Replacement by replacement: a nanobody against enoyl-CoA hydratase

Our target is an enoyl-CoA hydratase from Alphaproteobacteria, a member of an enzyme family best known for its role in fatty acid breakdown.

Here is the target sequence: MANFVRTVLEERPEGKVARVAIDNQRKLNTLNSRVIGELNDTLASLDDDKDIAVLVLTGAGEKSFVGGADISEMVGLDPATARTFITNMHHACRRARFFHAPVIARVNGFSLGAGMELAAACDLVIACKSAQFSMPEVRVGIPSVIDAALLPRILGFNLARDLVLTGRSLSAQEAFDAGLVQRLAEDDALDAEVEKAVDEILEGGRTAMAIQKQLCNDWENNSLRDGIQLGIDAFSRSYESDEPQRMMEKFLNRPR

And here is the starting nanobody, a single antibody domain of 115 residues: EVQLVESGGGLVQTGDSLRLSCAASGSNISNLVVAWFRQAPGKQRELVARVISDDRTLYADFAKVRFTISRDTAKQTVYLQMSSLRPEDTAVYYCAVLLNGERYWGQGTQVTVSS

The site lies where a helix meets neighbouring strands. The helix presents a largely acidic face, with Asp191, Glu195 and Asp199 alongside Ala192 and Lys196, and the loop leading into it carries Asp188. The strands offer a mixture of charges: Arg6, Glu10, Arg12 and Arg19.

Every structure and every verdict on binding that follows is computed, and none is measured. We number residues sequentially along each chain, not by an antibody scheme. Each variant is built on, and compared with, the best design so far, which we call the template.

1. We begin with I52V + R56Y + L99K, which is predicted to be advantageous. In CDR2, the binder's Arg56 lies against the target's Lys196, positive beside positive. Tyr56 keeps that packing without the charge, and also reaches the target's Asp199 with a hydrogen bond. The smaller Val52 still rests on the target's Ala192 and Lys196 but leaves Glu195, while Lys99 in CDR3 stays at the fringe. The tyrosine is an appealing explanation, though we cannot divide the credit. All three replacements enter the template.

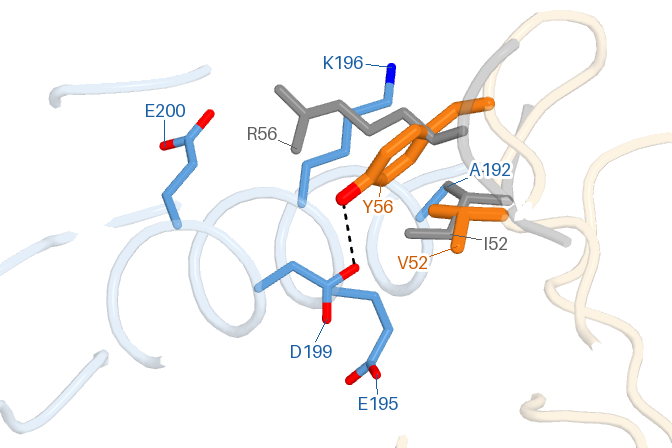
I52V and R56Y near the target's Ala192, Glu195, Lys196 and Asp199, with old side chains in gray, new ones in orange and target residues in blue. These views use one predicted model apiece and draw its polar contacts as dashes; the discussion ignores those that don't recur across predictions.

2. S53V, also in CDR2, is predicted to be severely damaging. The binder's Ser53 only grazes the target's Lys196, yet with valine there the complex cannot be modelled with confidence. A branched, nonpolar side chain may crowd this polar edge or disturb the loop, but so light a contact does not explain the loss. We keep serine.

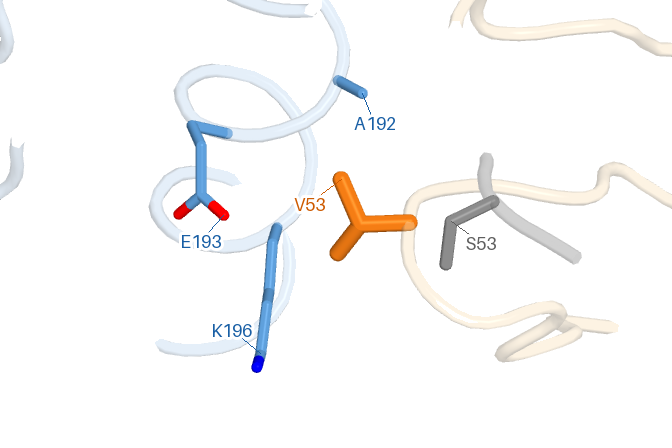
S53V beside the target's Ala192, Glu193 and Lys196.

3. For L32P + L98G + G101Q, the prediction is again heavy damage. No reliable binding arrangement emerges, so we can reason only from the template. There, the binder's Leu98 lies across the target's Asp191 and Glu195, and Gly101 makes a backbone hydrogen bond to Asp191. Glycine at 98 would remove that packing, glutamine at 101 needs more room, and proline at 32 could reshape CDR1. Any of these might be responsible, and none is kept.

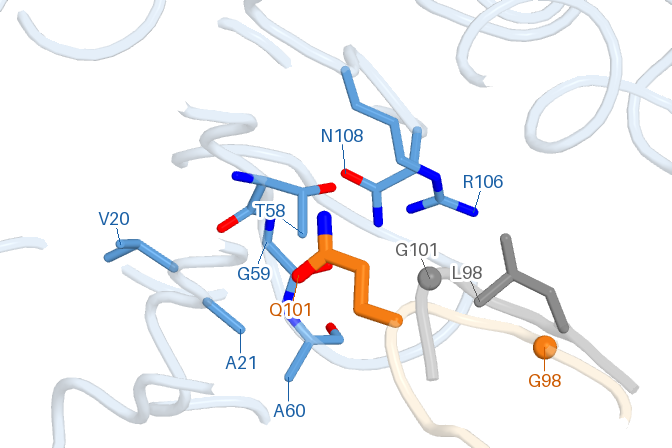
G101Q and L98G, with the variant laid onto the earlier design's pose near the target's Val20, Ala21, Thr58 and Arg106.

4. Next comes T57I + R103F, predicted to be advantageous. The binder's Arg103, in CDR3, forms a salt bridge with the target's Glu10 but also sits near its Arg12 and Arg19. Phenylalanine gives up both the attraction and the repulsion, and simply leans on Glu10. Position 57 has no lasting contact before or after, while the binder's Val52 now reaches the target's Glu195. Relief of repulsion is one possible reading, but the replacements come as a pair, and we carry both forward.

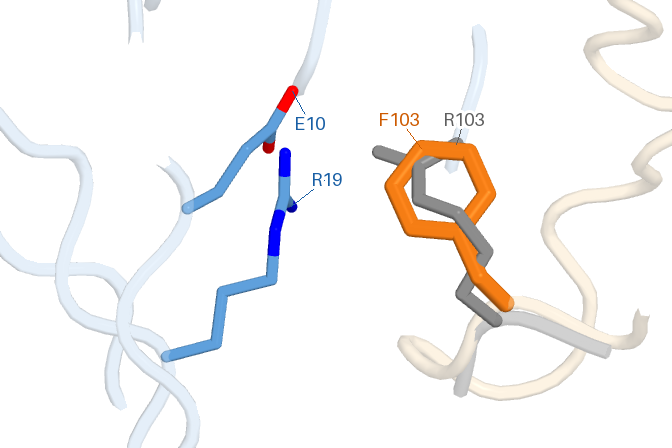
R103F beside the target's Glu10 and Arg19.

5. The single replacement L58T is predicted to be advantageous too. Leucine and threonine alike merely brush the target's Asp199 from this CDR2 position. A smaller, polar side chain may be more comfortable at the rim of an acidic patch, although the contacts show no clear cause. Thr58 joins the template.

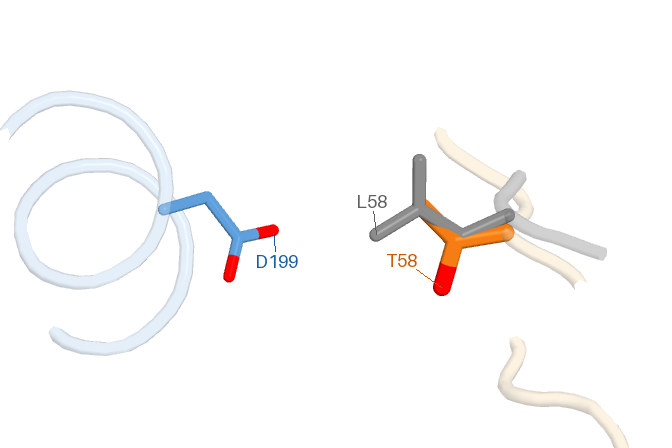
L58T next to the target's Asp199.

6. Now take Y56F, which is predicted to be strongly damaging. The binder's ring still packs against the target's Lys196 and Asp199, but without the hydroxyl the hydrogen bond to Asp199 is gone. This is about as clean a comparison as we can make, since only an oxygen atom differs. We infer that the bond matters and that ring packing alone is not enough. Tyrosine stays.

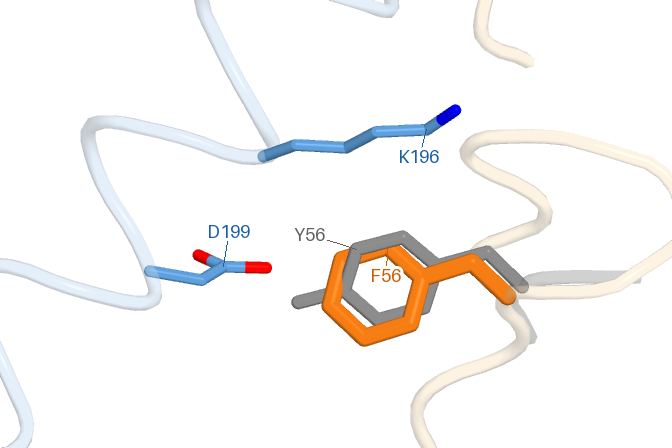
Y56F against the target's Lys196 and Asp199.

7. F103R is predicted to be tolerated, with essentially no change. In the current template, the binder's Phe103 has only a glancing contact with the target's Glu10 and Arg19. Arginine restores the salt bridge to Glu10 along with the like-charge approach to Arg19, and the two may roughly cancel. Elsewhere, the binder's Leu47 and Leu98 pick up the target's Arg12 and Arg19, respectively. This result should make us wary of crediting phenylalanine for variant 4. The template keeps Phe103.

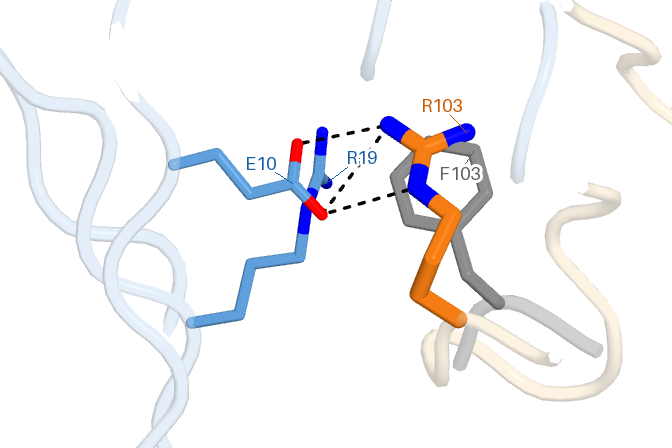
F103R near the target's Glu10 and Arg19.

8. With R50A, the predicted effect is very damaging. The binder's Arg50, in CDR2, forms salt bridges with the target's Glu195 and Asp199, whereas alanine holds no steady contact. Other contacts appear, from the binder's Phe37, Leu47 and Thr58 to the target's Glu10, Arg12 and Asp199, respectively, but they do not compensate. Arg50 seems well worth its uncomfortable closeness to the target's Arg12, and we retain it.

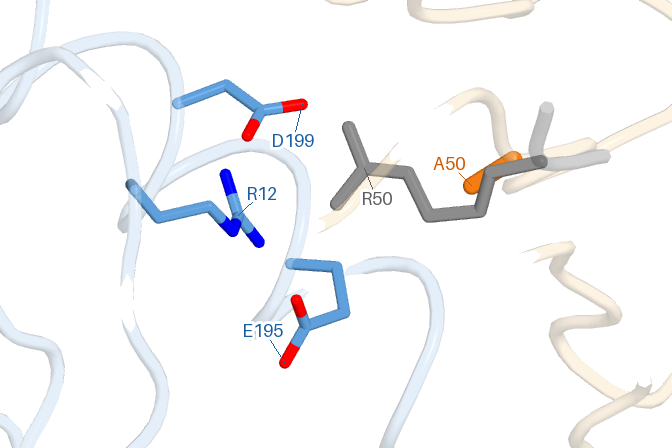
R50A among the target's Arg12, Glu195 and Asp199.

9. L98I is predicted to be tolerated, leaving us about where we were. Isoleucine covers the target's Asp191 and Glu195 just as leucine does. Even acidic side chains have carbon stems to pack against, and either aliphatic shape appears to serve. With nothing gained, Leu98 remains.

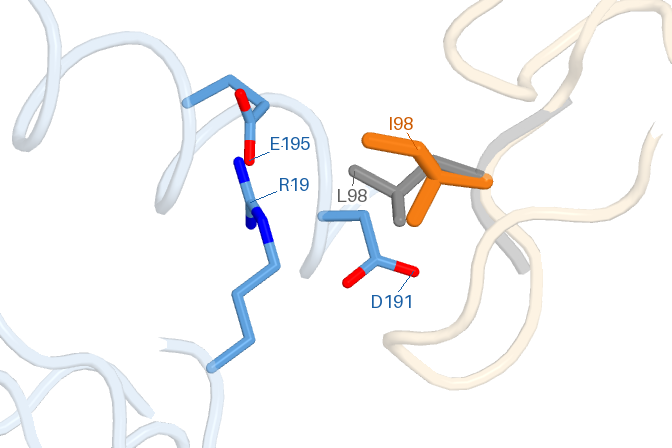
L98I by the target's Arg19, Asp191 and Glu195.

10. The combination L32I + L98Q + N100R is predicted to be damaging. On paper it looks attractive: the binder's Gln98 adds a hydrogen bond to the target's Glu195, and Arg100 trades asparagine's hydrogen bond with the target's Glu62 for a salt bridge, keeping its backbone bond to Asp191. Ile32, like leucine, hardly meets the target's Asp188. Perhaps the new polar contacts do not repay the cost of shedding water and fixing long side chains in place. We cannot single out a culprit, and the template stands.

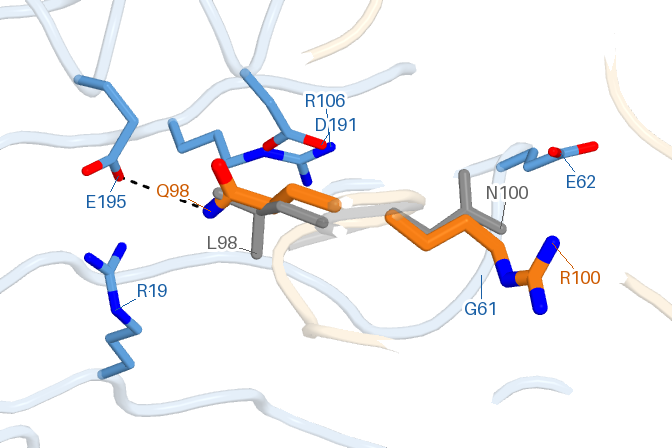
N100R and L98Q near the target's Arg19, Glu62, Asp191 and Glu195.

11. Y56W + L98Y + G101S is predicted to be profoundly damaging. The modelled binder finds no convincing position on the target. Tryptophan would remove the hydroxyl that bonds to the target's Asp199, tyrosine would put a large ring over Asp191 and Glu195, and serine could alter the CDR3 backbone near Asp191. The first idea fits variant 6, but all remain conjectures, and we discard the set.

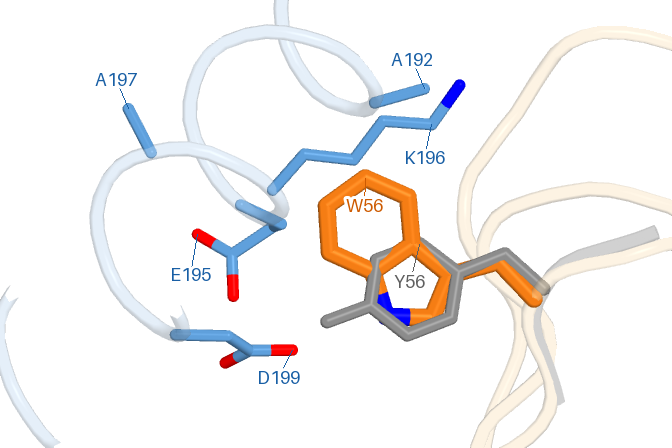
Y56W, with the variant laid onto the earlier design's pose beside the target's Glu195, Lys196 and Asp199.

12. On its own, L98F is predicted to be damaging. The ring keeps leucine's contacts and adds the target's Arg19, while the binder's Asn31 gains packing on Ala189 and its Ser53 a hydrogen bond to Lys196. However, the binder's Val33 loses the target's Asp191, and Val52 loses Glu195. The extra bulk may shift how the nanobody sits on the helix, so we stay with leucine.

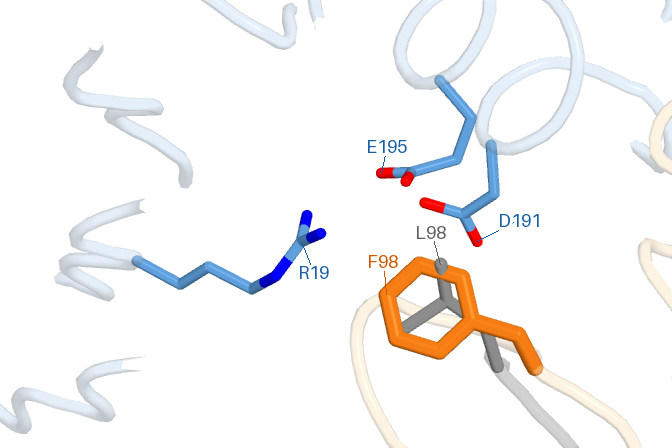
L98F among the target's Arg19, Asp191 and Glu195.

13. Substantial damage is predicted for Y56Q + K99N + E102Q. The binder's Gln56 still hydrogen-bonds to the target's Asp199, but the ring's packing on Lys196 and Asp199 disappears. In CDR3, neutralizing Glu102 removes its salt bridge to the target's Arg6, while position 99 remains peripheral. Either the lost packing or the lost charge pair could account for the result, and none of these replacements goes forward.

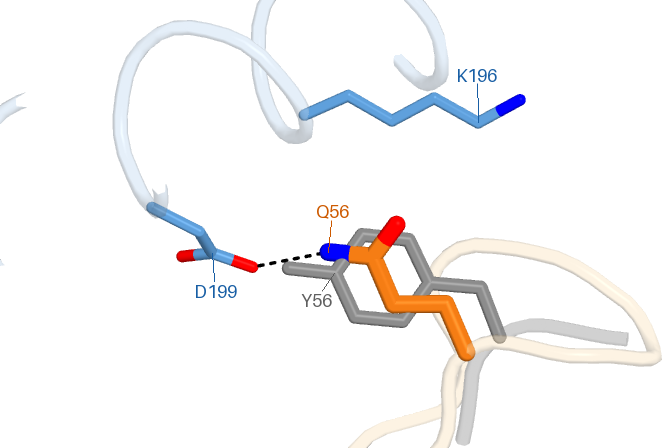
Y56Q beside the target's Lys196 and Asp199.

14. R50H is predicted to be badly damaging. Histidine, shorter and mostly uncharged, hydrogen-bonds to the target's Asp199 but does not reproduce the salt bridges. The binder's Tyr56 also loses its own bond to Asp199, and new packing by Val33, Phe37 and Leu47 fails to make up the difference. Together with the alanine result, this suggests that position 50 needs reach and positive charge. Arginine stays.

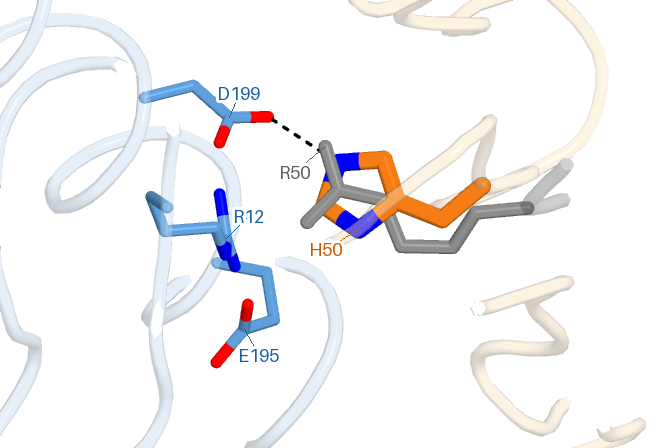
R50H near the target's Arg12, Glu195 and Asp199.

15. G101P is predicted to be advantageous. Proline gives up glycine's backbone hydrogen bond to the target's Asp191 and instead settles on the strand residues Arg19 and Ala21. Its CDR3 neighbours adjust: Asn100 leaves the target's Glu62 and hydrogen-bonds to Arg19, and Leu98 moves its packing from Asp191 to Arg19. The ring plausibly fills a nonpolar spot while stiffening the loop. Notice that the earlier replacements at 101 both came with other changes, so they never showed that glycine was required. Pro101 enters the template.

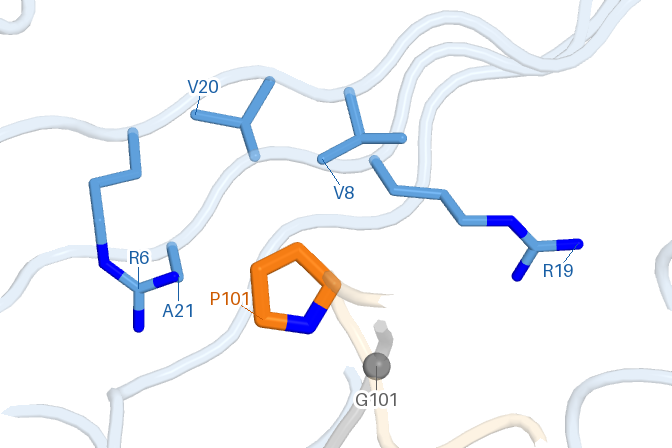
G101P, with the old binder laid onto the new pose near the target's Val8, Arg19 and Ala21.

That last variant is our best design. It carries I52V + R56Y + T57I + L58T + L99K + G101P + R103F, is predicted to be far better than the starting nanobody, and has a confidently modelled interface.

Its sequence is: EVQLVESGGGLVQTGDSLRLSCAASGSNISNLVVAWFRQAPGKQRELVARVVSDDYITYADFAKVRFTISRDTAKQTVYLQMSSLRPEDTAVYYCAVLKNPEFYWGQGTQVTVSS

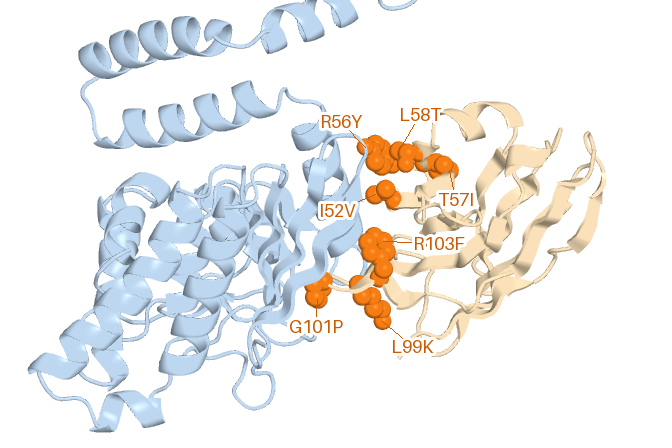
The whole final complex, with the target in pale blue, the binder in pale orange and the side chains that differ from the start as orange spheres.

So what does this target want? On the helix, the predictions favor a long, positive side chain at binder position 50, pairing with the target's Glu195 and Asp199, and a tyrosine at 56, lying on Lys196 with its hydroxyl bonded to Asp199. Compact aliphatic side chains complete that face: the valines at 33 and 52, and leucine or isoleucine at 98. At the edge, serine is favored over valine at 53, and threonine over leucine at 58.

On the strands, the predictions favor proline at 101, against the target's Arg19 and Ala21, and accept either phenylalanine or arginine at 103. The binder's Asn31, Asn100 and Glu102 make polar contacts with the target's Asp188, Asp191 and Arg6, respectively, though none is tested alone.

The predictions argue against shortening and neutralizing Arg50, removing the hydroxyl of Tyr56, or putting an aromatic ring at 98. They also warn us not to judge a replacement by its new contacts alone, because several variants gain a hydrogen bond or salt bridge and still fare worse.